Designing a minibinder against an Azospirillum thermophilum hydroxylase

The binder covers a surface of this hydroxylase built mostly from loops, with a few helical residues alongside. The patch mixes prolines, threonines, larger hydrophobic side chains, acidic groups and exposed backbone. Two helices of the 63-residue binder lie against it.

Target sequence: MPEFLNRWTRKAADANGRPPRPAPETPGEIVREALRTVLDPEVGVNIVDLGLVYAVEATEERVRTDITLTTPTCPLGETVAEDARAAIRQALPGVRDLSVRLVWEPAWTPAMMSDDARRQLGW

Starting binder: QTKRELLRDYRRFLRSRAARLKRVRRELRRRGNEELIEAAFRGHLAFNEAMGEEMNERIRRAQ

Predicted starting complex, target first:
């Protein structure tokens, strides 16, 4: 999990003692928050918390996002990428140059999951 | 079955599996069986990898 974002999630707590995340301010933060609505169909947890979003480069008009999957054999990879594109377009309606790529390097491991994802999965 | 129908059905199947995994993990945690929680998750991913390979073959053959 990027250290930059972790500082903001420690402020005030939710009902389970976890702080709420601050409202997103930059286009990159807006994109990552939108991607939290995209669920991995194999695990049922959002792709940001699973550590499947490897890169986000964003302005209000141009977005480049690299995502991966828990396995390279998943037949729903393009479905997830399409869900991500839809989420980003809803969050940044002025975007006119949007690329979501499936990437395989580095290979995903469970260690890339956030603490929230681990708790949702029973750790 | 068309490719679109196969993908739709597979997505629904995987979502059902993910929901079942959550229930199994809750029960294992309630019983204090942390080693089985890890094993259940890794087995879930391994099974899905094998199913994905099989489903890709079926999609390749479909209309």
């Amino acid at each position: 999990m990027p250290e930059f974002l972790n500082r903001w999630t420690r402020k005030a707590a939710d009902a389970n003692g976890r702080p709420p995340r601050p409202a997103p301010e930059t286009p990159g933060e807006i994109v990552r928050e939108a991607l939290r609505t995209v669920l991995d169909p194999e695990v049922g947890v959002n792709i940001v918390d699973l550590g499947l979003v490897y890169a986000v480069e964003a302005t209000e008009e141009r977005v480049r996002t690299d995502i991966t999957l828990t396995t390279p054999t998943c037949p729903l990879g393009e479905t997830v990428a399409e869900d991500a594109r839809a989420a980003i377009r809803q969050a940044l309606p002025g975007v006119r140059d949007l690329s979501v790529r499936l990437v395989w390097e580095p290979a995903w491991t469970p260690a890339m999951m956030s603490d929230d994802a681990r708790r949702q999965l029973g750790w | 079955q068309t490719k679109r129908e196969l993908l739709r059905d597979y997505r629904r199947f995987l979502r059902s599996r993910a929901a079942r995994l959550k229930r199994v993990r809750r029960e294992l945690r309630r019983r204090g069986n942390e080693e089985l929680i890890e094993a259940a998750f890794r087995g879930h991913l391994a099974f899905n990898e094998a199913m994905g390979e099989e489903m890709n073959e079926r999609i390749r053959r479909a209309q």

All structures and changes in binding described here come from computation, not experiment. Each round makes substitutions in the parent, meaning the best design so far. Substituted residues always belong to the binder.

1. Q: In the binder's first helix, Arg25 touches target Leu121 and Arg29 touches target Gly122, each hydrogen-bonding to its partner's backbone. What do Arg25Trp and Arg29Thr do together?

A: Predicted affinity stays about level, and the parent is kept. Trp25 still touches Leu121 but loses the hydrogen bond, while Thr29 keeps its bond and also reaches target Trp123. Gains and losses may cancel.

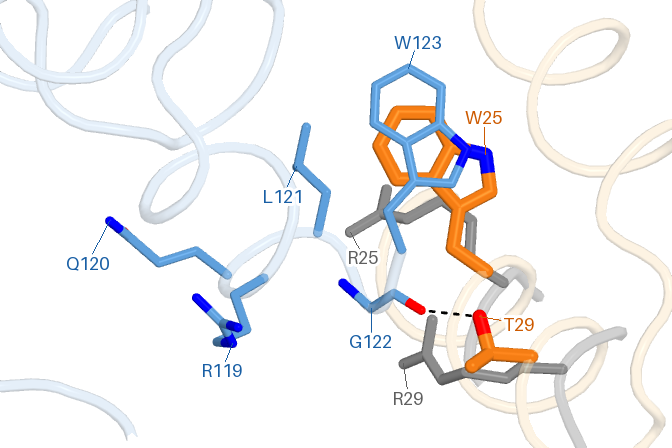
Arg25Trp and Arg29Thr near target Leu121, Gly122 and Trp123, with old side chains gray, new ones orange and target residues blue. Only one of the repeated predictions is pictured each time, with dashes for its possible hydrogen bonds; only those that persist from model to model count as bonds in the text.

2. Q: In the second helix, Phe41 nestles among target Val43, Pro110, Met113, Leu121 and Trp123. Binder Glu49 touches target Thr71 and makes a backbone hydrogen bond to target Thr73. How do Phe41Ser and Glu49Asp fare?

A: The pair is expected to hurt. Neither new residue holds a steady contact, and the binder sits differently. Serine probably cannot fill the hydrophobic hollow, though the shorter acid may share the blame.

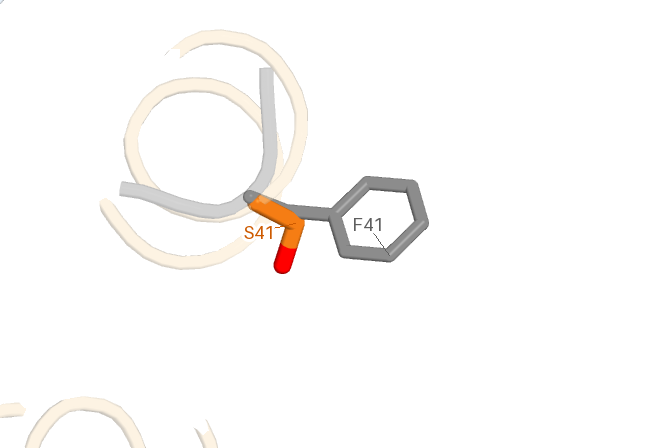
Phe41Ser, with the old binder laid onto the new pose and no target residue near enough to draw.

3. Q: Binder Glu38, in the second helix, hydrogen-bonds to target Trp123. What happens when Glu38Arg reverses its charge?

A: Little change in binding is predicted, so the parent stays. Arg38 rests against Trp123 without the hydrogen bond, suggesting that neither this bond nor the negative charge is essential.

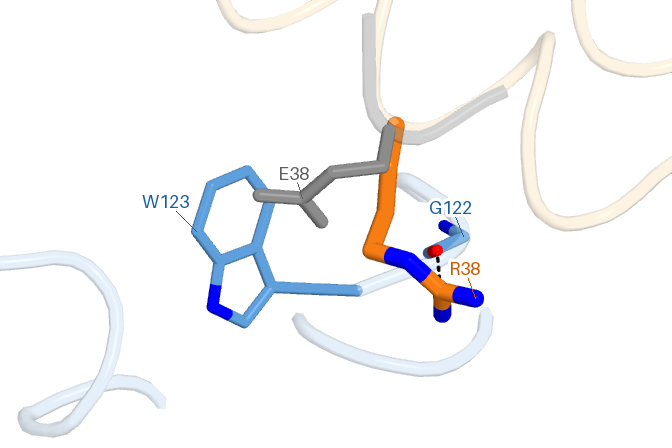
Glu38Arg beside target Gly122 and Trp123.

4. Q: Binder Ala18, in the first helix, touches target Val43, while Ile59, in the second, just grazes target Pro75. What follows from Ala18Glu with Ile59Ser?

A: Predicted affinity is far lower, and the binder cannot be placed reliably. A carboxylate may be unwelcome near the target's Val43 and acidic Glu42, or losing isoleucine may loosen the binder's own fold.

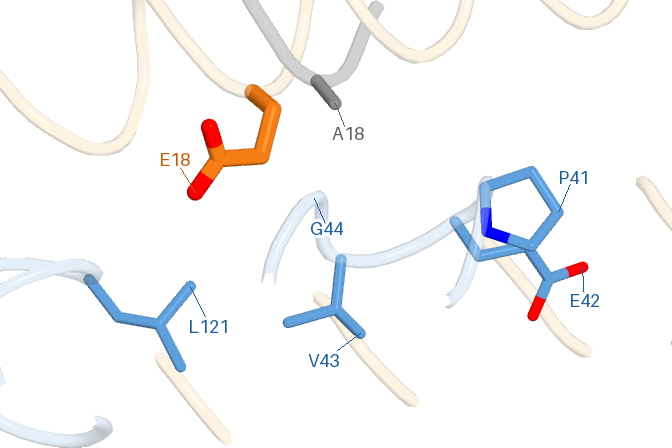
Ala18Glu by the target loop from Pro41 to Gly44.

5. Q: Glu53, in the binder's second helix, lies against target Thr73. What is the effect of Glu53Pro?

A: It is expected to hurt badly, and no trustworthy binding position emerges. Proline lacks the backbone NH that a helix needs, so it probably distorts the stretch facing target Thr73 and Pro75.

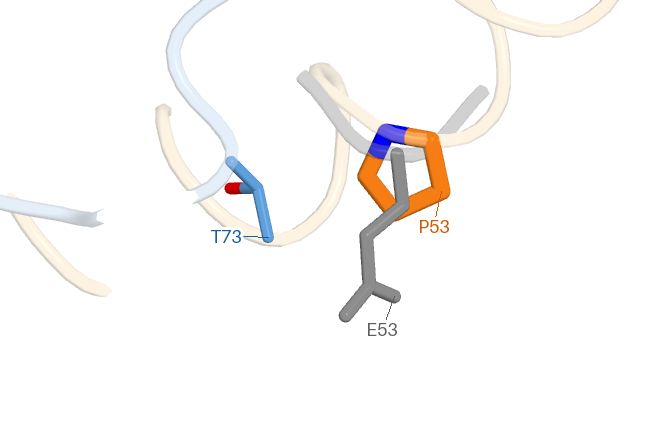
Glu53Pro near target Thr73, with the variant laid onto the parent's pose.

6. Q: Leu14, in the binder's first helix, leans on target Pro41. How does Leu14Ala compare?

A: Predicted affinity is higher, and this design becomes the parent. Ala14 touches target Glu42, binder Tyr10 gains a hydrogen bond to that same glutamate, and binder Arg15 forms a backbone-to-backbone bond with target Pro41. The smaller side chain probably lets the helix settle against this loop, outweighing a couple of contacts lost elsewhere.

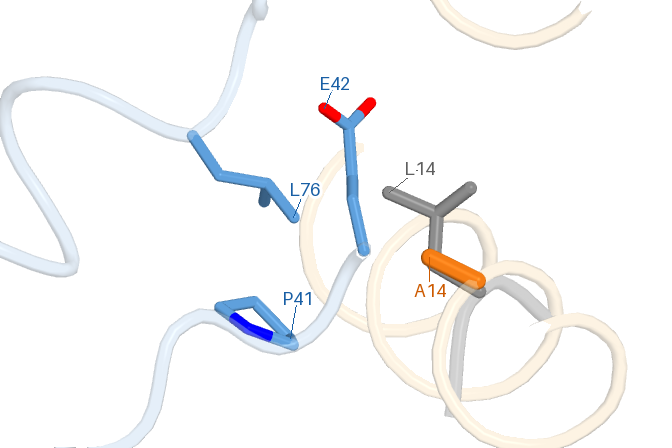
Leu14Ala among target Pro41, Glu42 and Leu76.

7. Q: Binder Tyr10 now bonds to target Glu42 and covers target Pro75 and Leu76. In the second helix, Leu45 meets target Trp108. What do Tyr10Glu and Leu45Met bring?

A: They are expected to hurt. Glu10 still reaches Pro75 and Leu76 but brings its negative charge close to Glu42, and Met45 trades Trp108 for target Thr70. Repulsion is a plausible cause, although either substitution could contribute.

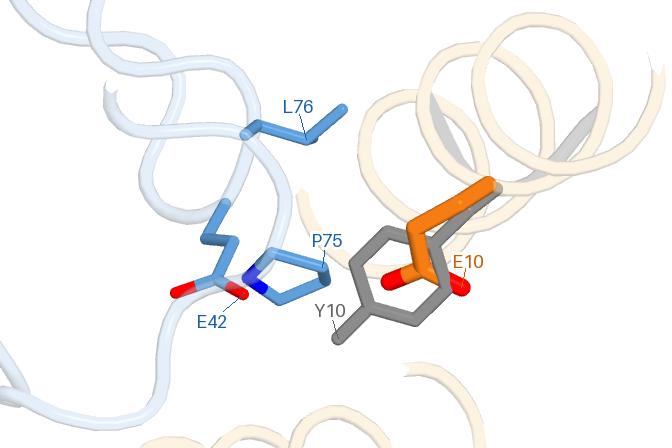
Tyr10Glu beside target Glu42, Pro75 and Leu76.

8. Q: Binder Glu38 touches and hydrogen-bonds to target Trp123, and Phe41 contacts target Trp108, Pro110, Met113, Leu121 and Trp123. What about Glu38Lys with Phe41Tyr?

A: Predicted affinity falls sharply. The binder shifts, Lys38 has no lasting partner, and Tyr41 retains only Leu121 and Trp123. Since arginine was tolerated at 38, the likelier cause is a hydroxyl that suits the hydrophobic hollow poorly.

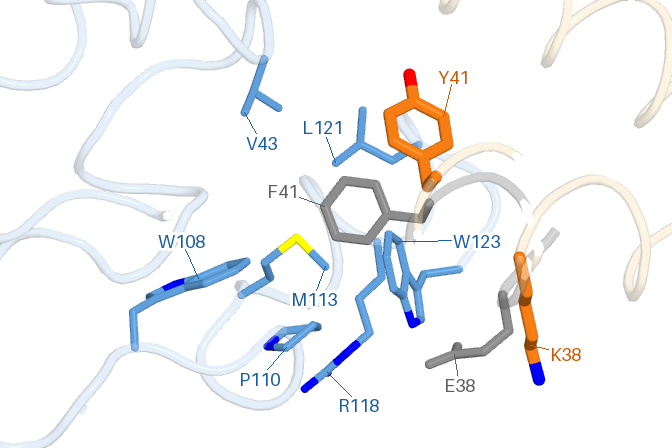
Phe41Tyr and Glu38Lys with target residues including Trp108, Pro110, Met113, Leu121 and Trp123.

9. Q: Asn48, in the binder's second helix, sits against target Glu42. What does Asn48Tyr do?

A: This substitution is expected to hurt a great deal. Tyr48 still touches Glu42, but binder Arg15 loses its backbone bond to target Pro41. The contacts hardly explain so large a drop; a rigid ring may simply fit badly here.

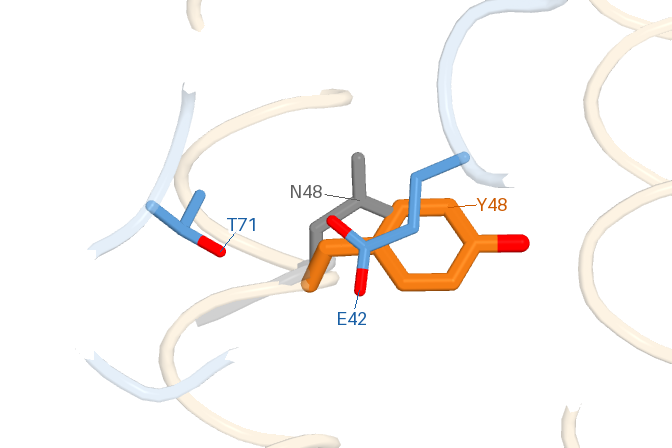
Asn48Tyr near target Glu42 and Thr71.

10. Q: Binder Tyr10 spans target Glu42, Pro75 and Leu76, while Glu49 engages target Thr71 and Thr73. How does the design respond to Tyr10Gln and Glu49Ala?

A: Predicted affinity is much lower, with no dependable placement on the target. Removing the ring and trimming the glutamate may weaken both helices' hold at once, and their shares cannot be separated.

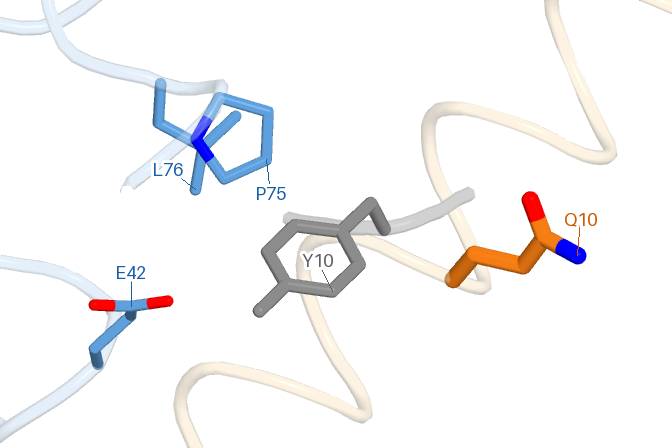
Tyr10Gln near target Glu42, Pro75 and Leu76, with the variant laid onto the parent's pose.

11. Q: Binder Ala18 touches target Val43. Binder Arg25 lies along target Gln120, Leu121 and Gly122, bonding to the Gln120 backbone. What comes of Ala18Met with Arg25Leu?

A: The pair is expected to help, and both pass into the new parent. Met18 stretches across the target loop from Pro41 to Gly44, and Leu25 meets target Leu121. Binder Arg17 gains a salt bridge to target Glu42, while binder Arg11 loses one to target Asp83. Better nonpolar packing may explain the gain, but neither substitution is tested alone.

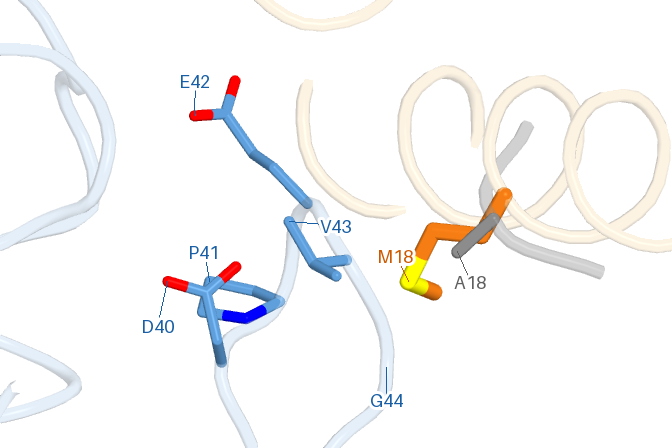
Ala18Met along the target loop from Asp40 to Gly44.

12. Q: In this parent, binder Glu38 rests on target Trp123. What does Glu38Lys do by itself?

A: It is expected to make little difference and is not kept. Lys38 only brushes Trp123, which picks up contacts from binder Arg29 and Glu34. Although the parent differs, this further implicates Phe41Tyr in round 8.

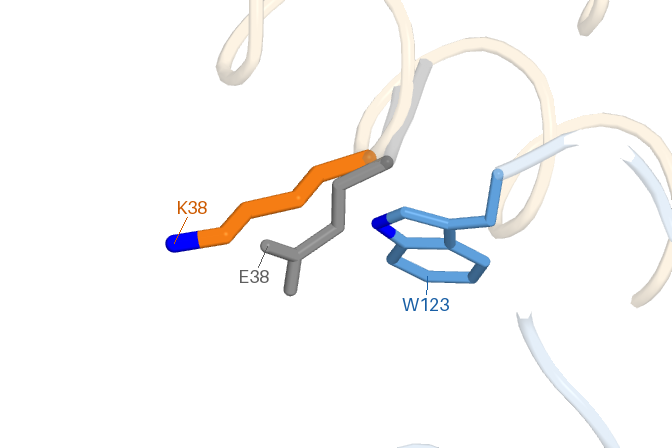
Glu38Lys next to target Trp123.

13. Q: Arg17, in the binder's first helix, pairs with target Glu42, and Gly52, in the second, skims target Thr73 and Pro75. What is the result of Arg17His with Gly52Ala?

A: Predicted affinity is lower. His17 finds no steady partner, Ala52 presses on Thr73, and binder Met18 and Leu25 lose contacts. The missing salt bridge could matter, or the added methyl could nudge the binder away.

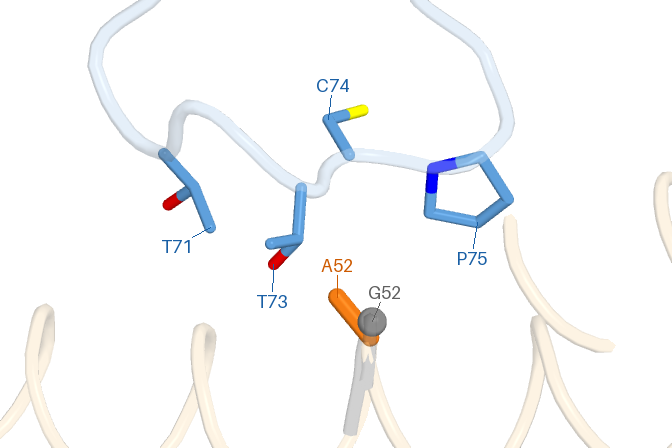
Gly52Ala facing target Thr71, Thr73, Cys74 and Pro75.

14. Q: Binder Leu45 contacts target Trp108 and Pro110. Binder Glu49 touches target Thr71 and Thr73, with a backbone bond to the latter. What if Leu45Ala and Glu49Asp shorten both?

A: A large loss of affinity is predicted. Ala45 falls out of steady contact, and Asp49 keeps only the backbone bond. Both side chains seem too short to reach their partners, though neither can be blamed alone.

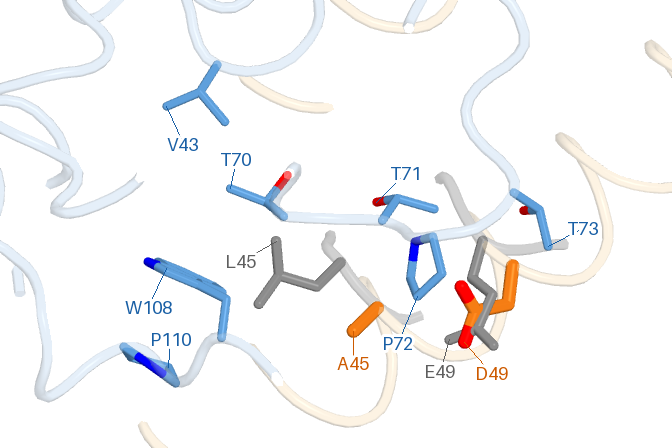
Leu45Ala and Glu49Asp with target residues including Thr71, Thr73, Trp108 and Pro110.

15. Q: Binder Tyr10 touches target Glu42, Pro75 and Leu76, and hydrogen-bonds to Glu42. What happens when Tyr10Phe removes its hydroxyl?

A: The change is expected to hurt. Phe10 touches all three residues but cannot make the hydrogen bond, and binder Arg17 loses its salt bridge. The hydroxyl thus appears useful in its own right.

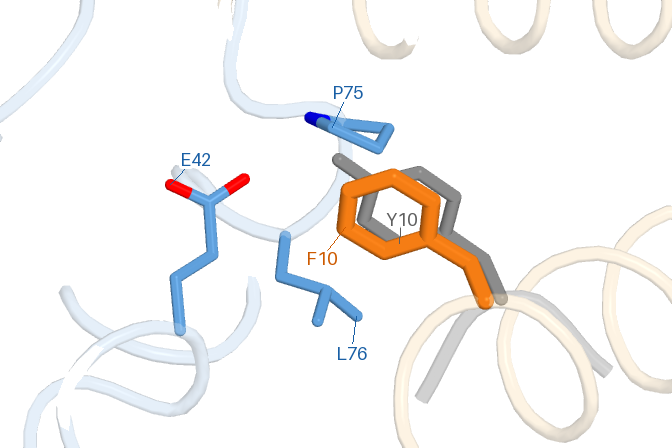
Tyr10Phe against target Glu42, Pro75 and Leu76.

16. Q: Lys22, in the binder's first helix, touches target Leu121, and Phe41 fills the hollow lined by target Val43, Trp108, Pro110, Met113, Leu121 and Trp123. How do Lys22Tyr and Phe41Trp perform?

A: Predicted affinity goes down. Tyr22 keeps Leu121, but Trp41 loses Val43 and Trp108, and binder Leu25 parts from Leu121. The indole may be too large to seat well, though Tyr22 could also interfere.

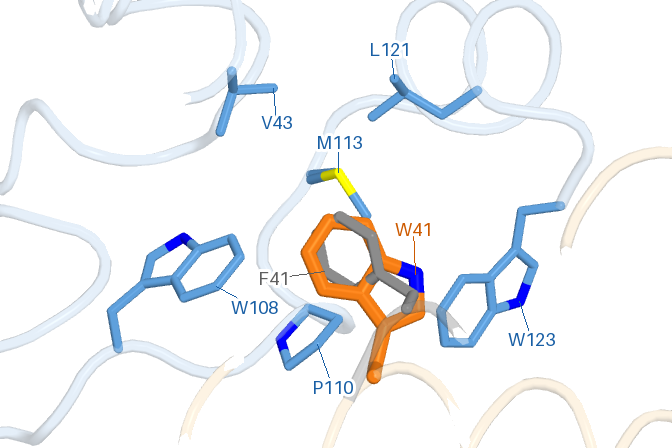
Phe41Trp amid target Val43, Trp108, Pro110, Met113, Leu121 and Trp123.

17. Q: In the binder's first helix, Leu7 covers target Pro75 and Leu76, while Leu25 meets target Leu121. What do Leu7Phe and Leu25Ala yield?

A: Together they are expected to hurt. Phe7 keeps the same partners, Ala25 touches target Gly122 instead of Leu121, and binder Met18 loses part of its footing. Lost leucine-to-leucine packing is one likely factor, but the ring at 7 may be another.

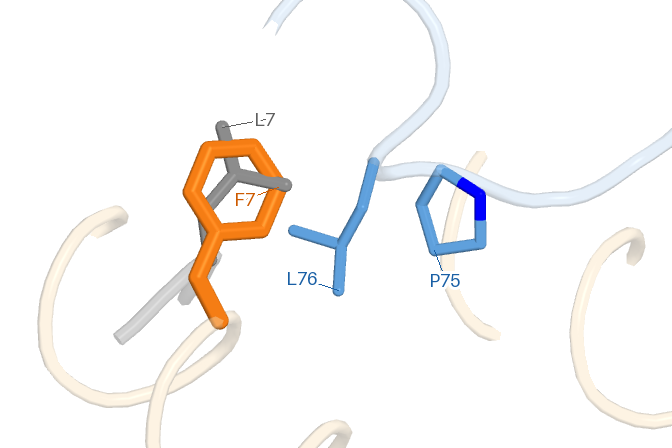
Leu7Phe over target Pro75 and Leu76.

18. Q: Binder Met18 spans target Pro41 to Gly44, and binder Asn48 touches target Glu42. What is the outcome of Met18Ala with Asn48Met?

A: Predicted affinity rises, and both substitutions are kept. Ala18 touches only target Val43, Met48 lies against Glu42, and binder Lys22 hydrogen-bonds to the Gly44 backbone. Flexible methionine may fit where tyrosine did not, though the credit cannot be divided. The gain comes despite losing the salt bridge from binder Arg17, which therefore seems dispensable.

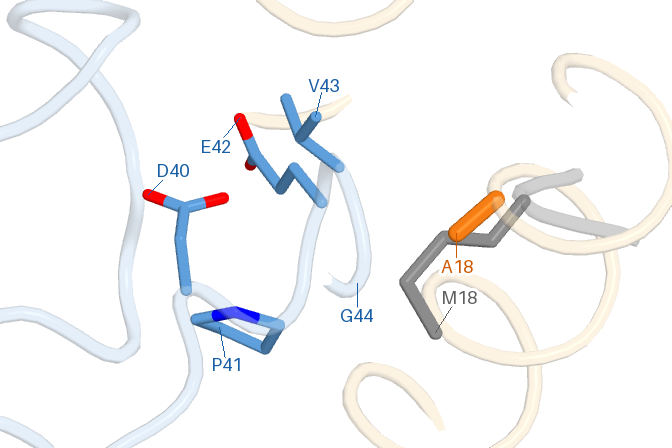
Met18Ala beside the target loop from Asp40 to Gly44.

The design from round 18 is the best overall, with a confidently modelled interface and far higher predicted affinity than the start. It carries Leu14Ala, Arg25Leu and Asn48Met, with position 18 back at alanine.

Final binder: QTKRELLRDYRRFARSRAARLKRVLRELRRRGNEELIEAAFRGHLAFMEAMGEEMNERIRRAQ

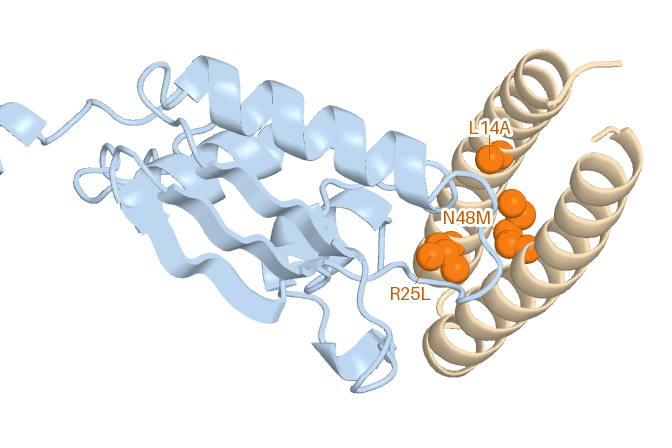
The final complex, with the target pale blue, the binder pale orange and side chains that differ from the start as orange spheres.

What does this target want? The predictions favor phenylalanine at binder position 41, in the hollow formed by target Val43, Trp108, Pro110, Met113, Leu121 and Trp123. Designs with serine, tyrosine or tryptophan there all have lower predicted affinity, although each carries a second substitution. They also favor tyrosine at binder position 10, whose ring covers target Pro75 and Leu76 while its hydroxyl bonds to target Glu42, and a small residue at 14.

Evidence from paired substitutions supports binder leucines at 25 and 45, against target Leu121 and Trp108 respectively, methionine at 48 against target Glu42, and a full-length glutamate at 49 along the target's threonine loop. Binder position 18 accepts alanine or methionine, and 38 tolerates either charge. The predictions argue against new acidic side chains near target Glu42, tyrosine at binder position 48, shortening 45 and 49, and proline within the second helix.